# A minibinder against ribosomal protein bL21

A phenylalanine in a loop marks this site on large ribosomal subunit protein bL21, from the Bacteroidota/Chlorobiota group. Nearby strands add further hydrophobic side chains, with arginines and glutamines alongside. All structures and outcomes here came from computation, and none from experiment.

Target sequence: MQAIVTIAGSQFRVRKDDTIVVPLMSNDPDSTVEFTGVLFTADGDTLGFGGAKVTAKVIEHGRDETVLVFHKKRRKGYQKLNGHRQRYTRIQITGISN

Starting binder, 67 residues: DREIKEYIAKLERMIKKAEKHGLDEDDINMLKALHRYLKKGKFSEKRLKAIRKAMTAIFKIFEAEMQ

Predicted complex (target, then binder):
């Protein structure tokens, strides 16, 4: 069974037991979260276009490690290099239910 | 009507591309099930709105996977 769910303004295709990385959430590790912004579900020939829920367990929060590529540049504007150290949340999909 | 026909045509092309690209059987079968669903249906306005949102997301996700 698959679902397409909106999480923090982005769409994710998920199955039970998938582990995905999403934009930072405020939920604590080991807590359960529920998403109702489900656009689509498929279970064999049975399709759904709303009304489903996706449950997940929060695994951890983190910050992307930046791979610095030094090209001998000392320019104003390299704040975007610092900006891609985005906080994220890793979640494991525990179920998709109607 | 015209919108659904466009989704069907794009889905047919996407299924062929997915088979050639070697996407797994579950992904291809889901696209084929969606194709059958769209061809059979007459849809209410409310259902069409939901289908549009789903199709937009499906096309975006699968096209990105097959680049």
């Amino acid at each position: 069974m698959q679902a397409i769910v909106t999480i923090a303004g982005s769409q994710f295709r998920v199955r039970k037991d998938d582990t995905i990385v999403v934009p930072l959430m405020s939920n604590d590790p080991d807590s359960t979260v529920e998403f109702t912004g489900v656009l689509f579900t498929a279970d064999g020939d049975t399709l759904g276009f709303g009304g489903a829920k996706v449950t997940a367990k929060v695994i951890e929060h983190g910050r992307d490690e930046t791979v610095l590529v030094f090209h001998k540049k000392r320019r104003k504007g390299y704040q975007k290099l610092n900006g891609h150290r985005q906080r994220y949340t890793r979640i494991q999909i525990t179920g998709i239910s109607n | 009507d015209r919108e659904i026909k466009e989704y069907i045509a794009k889905l047919e092309r996407m299924i062929k591309k997915a088979e050639k690209h070697g996407l797994d059987e579950d992904d291809i079968n889901m696209l084929k099930a969606l194709h059958r669903y769209l061809k059979k249906g007459k849809f209410s306005e409310k259902r069409l709105k939901a289908i549009r949102k789903a199709m937009t997301a499906i096309f975006k996700i699968f096209e990105a996977e097959m680049q």

The binder's helices 2 and 3 covered the loop residue, target Phe49, along with target Ile4, Phe40 and Leu47, while its acidic residues paired with target Arg13 and Arg15. Each mutant was built on and compared with the reference, the best design up to that point. Below, target residues are labelled as such; all others are the binder's.

## p.Arg36Lys and p.Ala57Lys

Versus the reference, p.Arg36Lys with p.Ala57Lys was predicted to bind far worse. Lys36 in helix 2 preserved the salt bridge to target Asp45. Lys57 in helix 3 still met target Gln11 and added target Leu39, but Ile61 lost target Arg13. A long, charged side chain may have fitted poorly in the alanine's place.

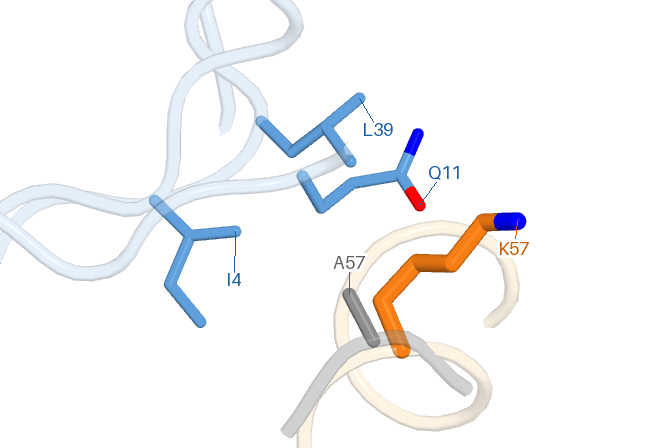
p.Ala57Lys near target Ile4, Gln11 and Leu39, with the old side chain gray, the new one orange and target residues blue. These views use one predicted model apiece and draw its polar contacts as dashes; the text counts only contacts that most of the models share.

## p.Met30Tyr and p.Lys53Ile

With p.Met30Tyr and p.Lys53Ile in place, the modelled binder fell far short of the reference. Met30 in helix 2 had rested on target Phe40; tyrosine also reached target Gln2, Arg13 and Ala42. Ile53 firmed up a marginal contact with target Leu39. However, Leu34 exchanged target Phe49 for Phe40, suggesting that the added contacts disturbed the existing fit.

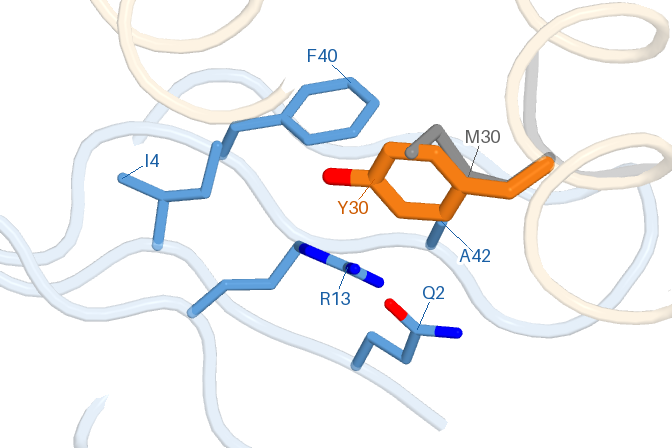
p.Met30Tyr among target Gln2, Arg13, Phe40 and Ala42.

## p.Arg36Tyr and p.Ile58Tyr

Together, p.Arg36Tyr and p.Ile58Tyr left the predicted hold on the target much looser. Tyr36 gave up the salt bridge to target Asp45. Ile58 in helix 3 had spanned target Ile4 and Phe40, whereas tyrosine kept only Phe40. Leu34 and Phe62 also lost partners, so the larger ring may have pushed its neighbours out of position.

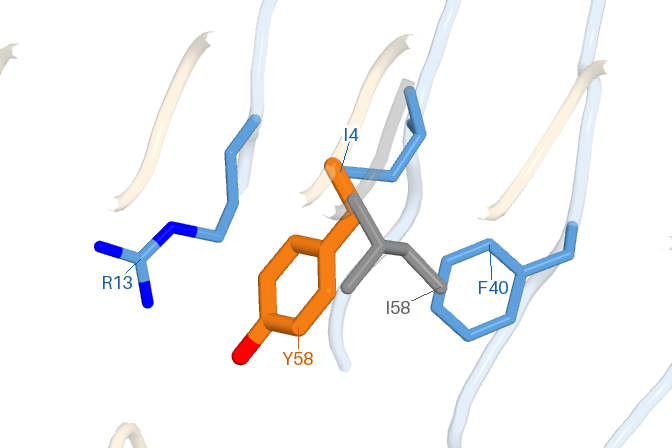
p.Ile58Tyr beside target Ile4, Arg13 and Phe40.

## p.Asp24Tyr, p.Leu34Phe and p.Arg47Val

With p.Asp24Tyr, p.Leu34Phe and p.Arg47Val introduced, computed affinity fell sharply. The loop residue Asp24 had paired with target Arg15, and Arg47 had leaned on target Phe49; neither replacement engaged the target. Phe34 retained target Leu47 and Phe49 and added Phe40, but Ala54 lost target Phe49, possibly through crowding.

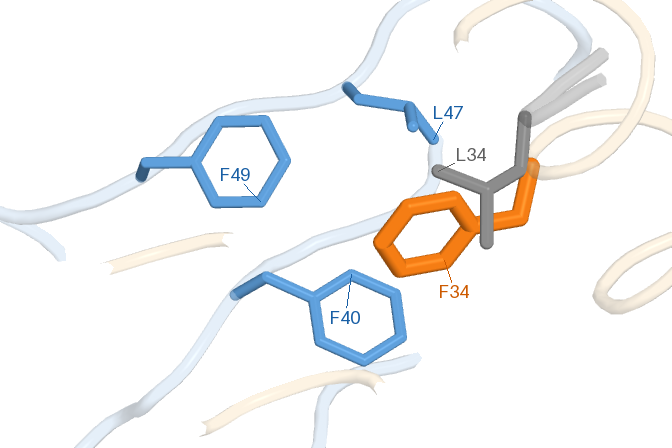
p.Leu34Phe facing target Phe40, Leu47 and Phe49.

## p.Asp1Asn, p.Met14Leu and p.Lys60Arg

Against the reference, p.Asp1Asn, p.Met14Leu and p.Lys60Arg were predicted to make a better binder. Positions 1 and 14 stayed clear of the target. Lys60 had no lasting partner, but arginine, with its longer reach and extra donors, hydrogen-bonded to target Gln11. Met30 also gained target Gln2. No single mutation could be credited, and all three entered the new reference.

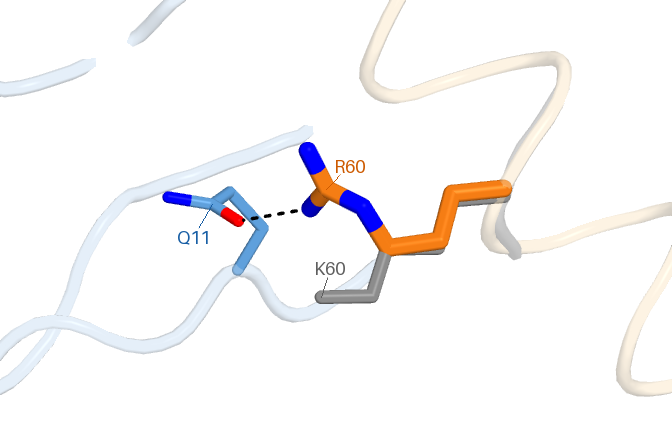
p.Lys60Arg next to target Gln11.

## p.Leu34Ala, p.Tyr37Phe and p.Ala50Ser

For predicted binding, p.Leu34Ala, p.Tyr37Phe and p.Ala50Ser were strongly detrimental. Phe37 and Ser50 kept their predecessors' partners. Leu34 had covered target Leu47 and Phe49, whereas alanine only grazed target Phe40 and Leu47. Lost hydrophobic burial was the likeliest cause.

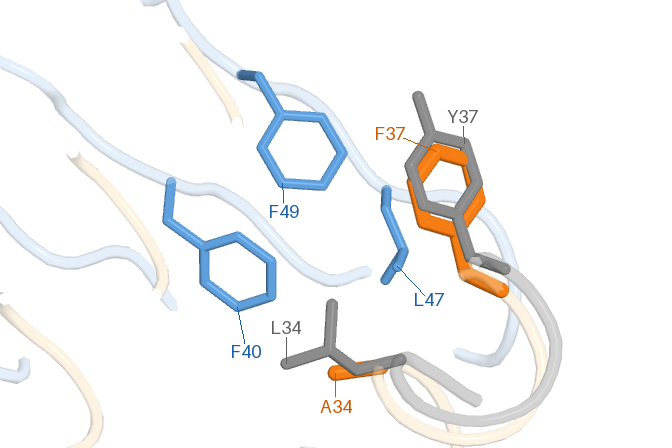
p.Tyr37Phe and p.Leu34Ala near target Phe40, Leu47 and Phe49.

## p.Asp26Glu, p.Met55Val and p.Phe59Ile

The mutant carrying p.Asp26Glu, p.Met55Val and p.Phe59Ile was expected to bind about as well as the reference. The longer Glu26 turned a glancing contact with target Arg15 into a salt bridge, while positions 55 and 59 remained off the interface. The new ion pair brought no net benefit, and the reference stood.

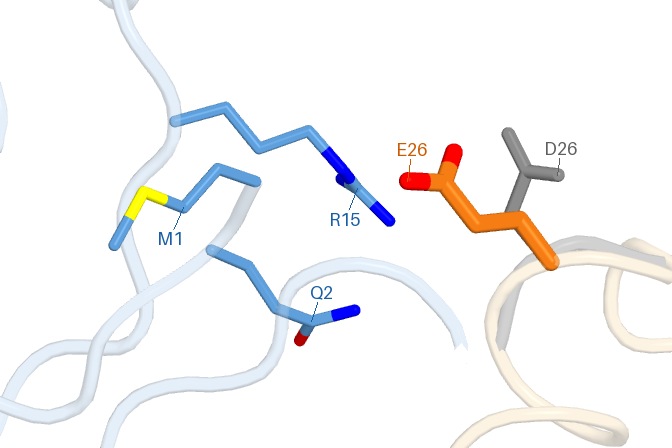
p.Asp26Glu beside target Met1, Gln2 and Arg15.

## p.Leu23Met and p.Lys42Gly

With p.Leu23Met and p.Lys42Gly in place, the binder was predicted to outbind the reference. Neither loop position engaged the target, before or after. Asp27 gained a hydrogen bond to target Gln2, and Met30 lost its contact there. The loops may have adjusted how the helices sat, but the contacts offered no direct explanation. Both mutations were carried forward.

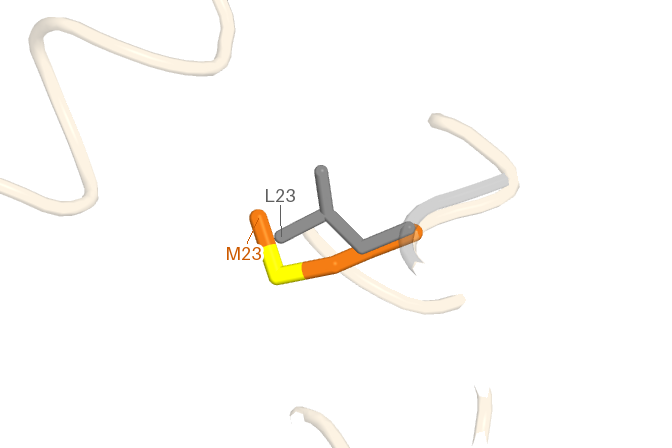
p.Leu23Met, with no target residue close enough to be drawn.

## p.Ala54Arg, p.Ala57Asp and p.Arg60Gln

Combining p.Ala54Arg, p.Ala57Asp and p.Arg60Gln greatly loosened the modelled hold. The mutant could not be reliably placed on the target, so its contacts were unknown. Ala54 had sat against target Phe40 and Phe49, and Ala57 and Arg60 had met target Gln11. Putting bulk and charge into the alanine sites plausibly prevented helix 3 from approaching closely.

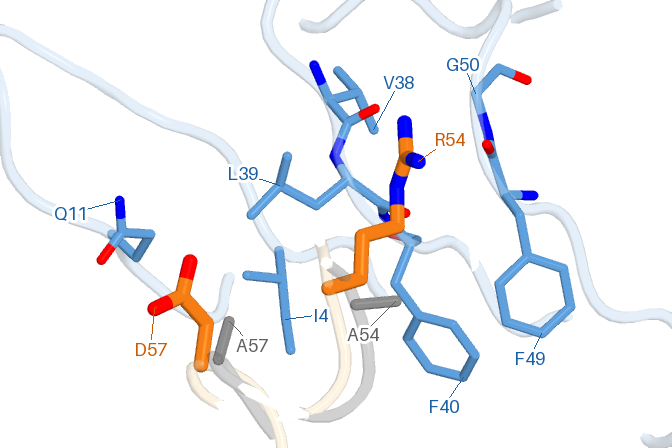
p.Ala54Arg and p.Ala57Asp, laid onto the reference pose near target Gln11, Phe40 and Phe49.

## p.Leu34Ile and p.Ile61Arg

Once p.Leu34Ile and p.Ile61Arg were introduced, predicted affinity dropped steeply. Ile34 traded target Phe49 for Phe40. Ile61 had nestled among target Ile4, Gln11 and Arg13; arginine instead set a positive charge beside that Arg13. The binder shifted, and Asp27 lost target Gln2 and Arg15. Repulsion and altered packing may both have contributed.

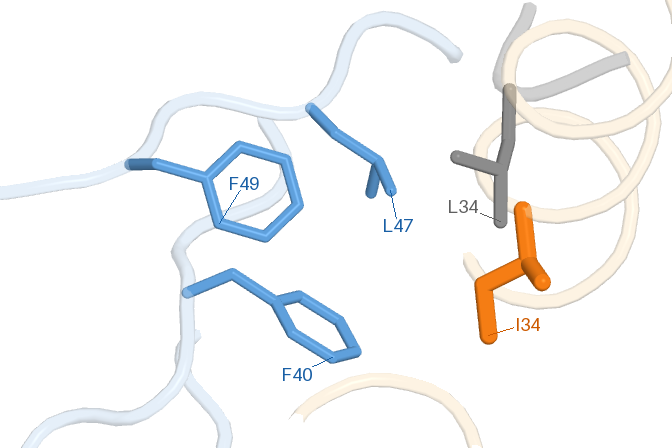
p.Leu34Ile facing target Phe40, Leu47 and Phe49.

## p.Ala33Phe and p.Ala54Leu

The pair p.Ala33Phe and p.Ala54Leu was predicted to give a far poorer binder. Phe33 settled against target Gly44 and Asp45, which alanine had only brushed, and Leu54 kept target Phe40 and Phe49. Yet Leu34 lost both target Leu47 and Phe49, and Met30 lost target Ala42. The extra bulk probably propped helix 2 away from the surface.

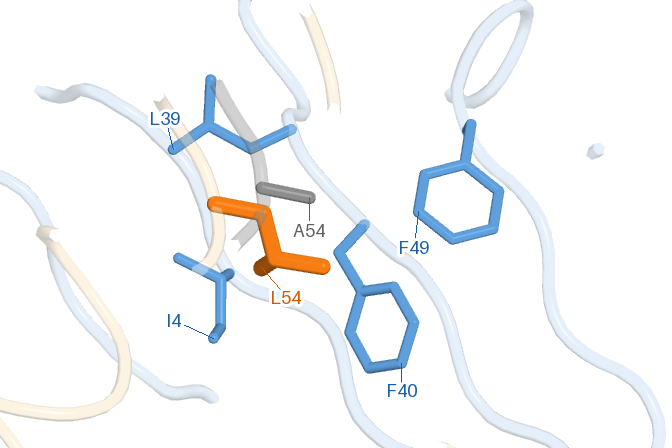
p.Ala54Leu among target Ile4, Leu39, Phe40 and Phe49.

## p.Ala33Leu and p.Arg47Lys

As far as computed binding went, p.Ala33Leu with p.Arg47Lys was roughly neutral and was not kept. Leu33 made fuller contact with target Asp45 and Leu47, while Lys47 only skimmed target Phe49, and Arg36 lost its salt bridge. Either gains offset losses or these contacts mattered little.

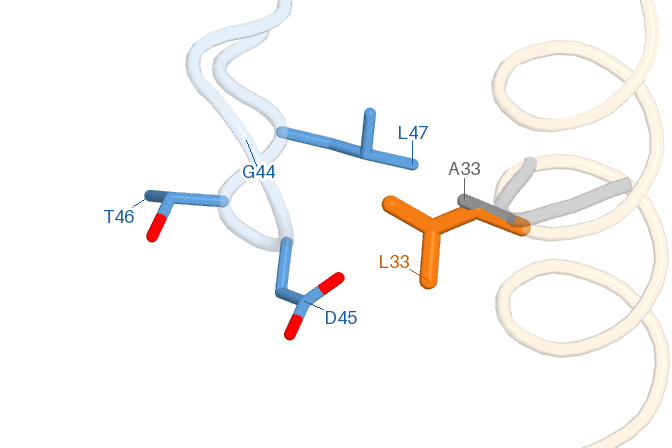
p.Ala33Leu beside target Gly44, Asp45, Thr46 and Leu47.

## p.Met30Ile, p.Leu34Arg and p.Arg36His

Versus the reference, p.Met30Ile, p.Leu34Arg and p.Arg36His gave far worse predicted binding. No dependable arrangement of the complex emerged. The original residues had met target Phe40 and Ala42, Leu47 and Phe49, and Asp45, respectively. Arg34 was a natural suspect, because burying a charge against a hydrophobic patch is costly.

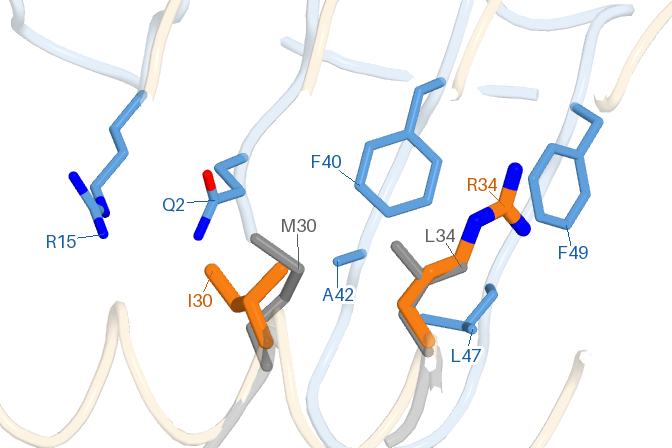
p.Leu34Arg and p.Met30Ile, laid onto the reference pose near target Phe40, Ala42, Leu47 and Phe49.

## p.Asp27Glu and p.Arg36Tyr

With p.Asp27Glu and p.Arg36Tyr, the modelled binder underperformed the reference. Asp27 in helix 2 had bonded to target Gln2, Arg13 and Arg15. Glutamate kept only Arg13, although Asp24 picked up target Arg15. Tyr36 again forfeited target Asp45. The shorter acid seemed better placed to share partners, but its effect was not isolated.

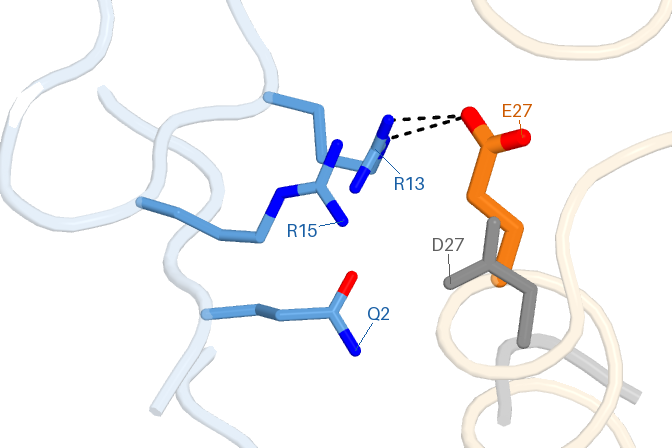
p.Asp27Glu near target Gln2, Arg13 and Arg15.

## p.Asp27Leu, p.Met30Trp and p.Ile51Met

The set p.Asp27Leu, p.Met30Trp and p.Ile51Met left the computed hold much weaker. Leu27 lay against target Arg13 but could form none of aspartate's polar bonds. Trp30 retained target Phe40 and Ala42 and hydrogen-bonded to target Gln2, while Met51 stayed on target Phe49. Removing the acid between the target's arginines probably contributed.

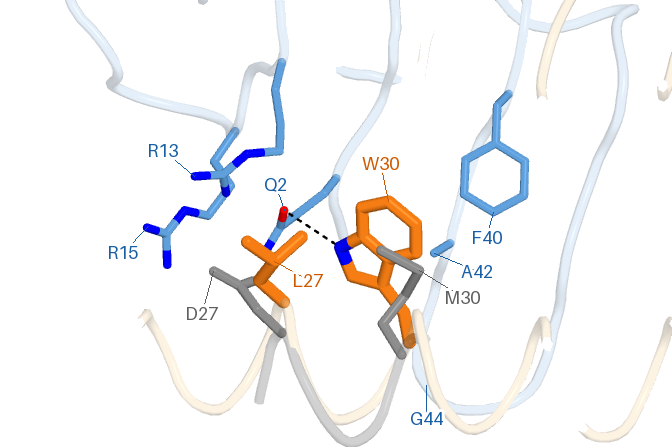
p.Met30Trp and p.Asp27Leu near target Gln2, Arg13, Arg15 and Phe40.

## p.Arg36Asn, p.Ala50Trp and p.Ile61Thr

With p.Arg36Asn, p.Ala50Trp and p.Ile61Thr introduced, expected affinity fell a long way. Asn36 lost target Asp45. Trp50 extended beyond target Phe49 to Leu39 and Gly50, but Leu34 lost that phenylalanine. Thr61 kept only target Gln11, giving up Ile4 and Arg13, presumably because it offered less nonpolar surface than isoleucine.

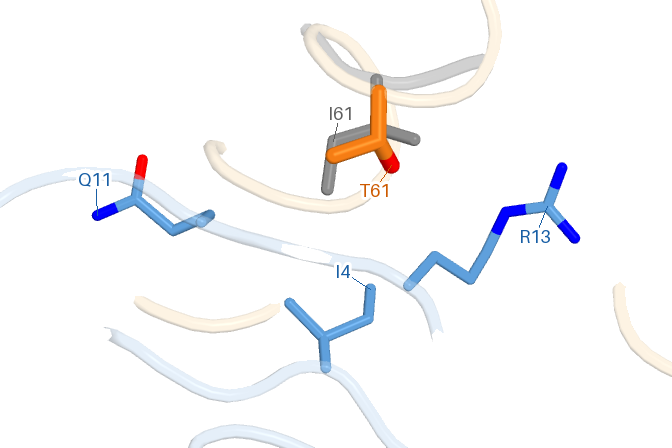
p.Ile61Thr beside target Ile4, Gln11 and Arg13.

## p.Arg47Lys, p.Arg60Lys and p.Glu63Asp

Against the reference, p.Arg47Lys, p.Arg60Lys and p.Glu63Asp left predicted binding essentially unchanged and were not adopted. Lys47 let go of target Phe49, Lys60 lost the hydrogen bond to target Gln11, and position 63 stayed off the interface. Both arginine contacts thus looked dispensable, which cautioned against crediting Arg60 for the earlier gain.

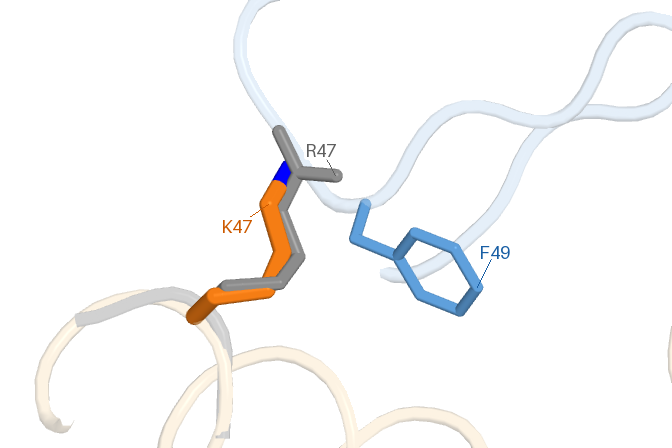
p.Arg47Lys near target Phe49.

## p.Met30Leu, p.Tyr37Thr and p.Phe62Leu

For modelled binding, p.Met30Leu, p.Tyr37Thr and p.Phe62Leu were highly unfavorable. Leu30 kept target Phe40 but lost Ala42, Thr37 kept target Leu47 but lost Phe49, and Leu62 scarcely reached target Arg13. Asp27 also lost target Gln2. Removing the aromatic rings probably left the target's surface less well covered.

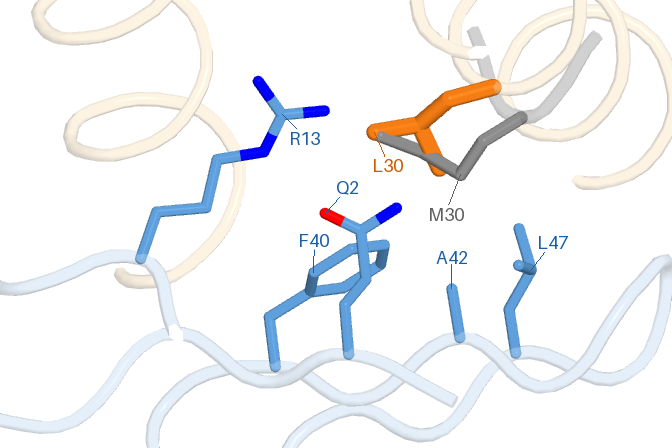
p.Met30Leu among target Gln2, Phe40, Ala42 and Leu47.

## The overall best design

The best design carried p.Asp1Asn, p.Met14Leu, p.Leu23Met, p.Lys42Gly and p.Lys60Arg. It was predicted to bind far better than the start, with a confidently modelled interface.

Final sequence: NREIKEYIAKLERLIKKAEKHGMDEDDINMLKALHRYLKKGGFSEKRLKAIRKAMTAIFRIFEAEMQ

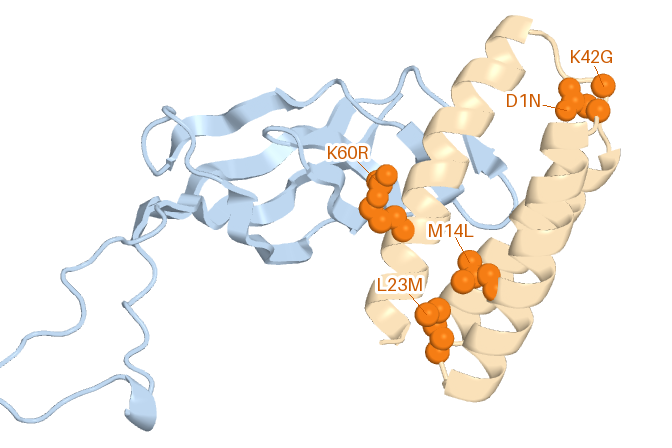
The final complex, with the target pale blue, the binder pale orange and side chains that differ from the start as orange spheres.

## What this target wants from a binder

The predictions favored a closely fitted hydrophobic face: leucine at 34 and an aromatic ring at 37 over target Leu47 and Phe49, flexible methionine at 30 over target Phe40 and Ala42, and isoleucines at 58 and 61 over target Ile4. Small alanines at 50, 54 and 57 appeared to let helix 3 lie close. At the polar edge, the predictions favored aspartate at 27, bridging target Gln2, Arg13 and Arg15, with Phe62 and Glu65 also meeting target Arg13.

Because mutations always came in groups, these preferences remained inferences. The contacts of Arg36, Arg47 and Arg60 seemed less essential, and the retained mutations lay mostly off the interface. The predictions argued against charge in the hydrophobic patch, a positive residue at 61 beside target Arg13, and larger side chains that add contacts while pulling Leu34 off target Phe49.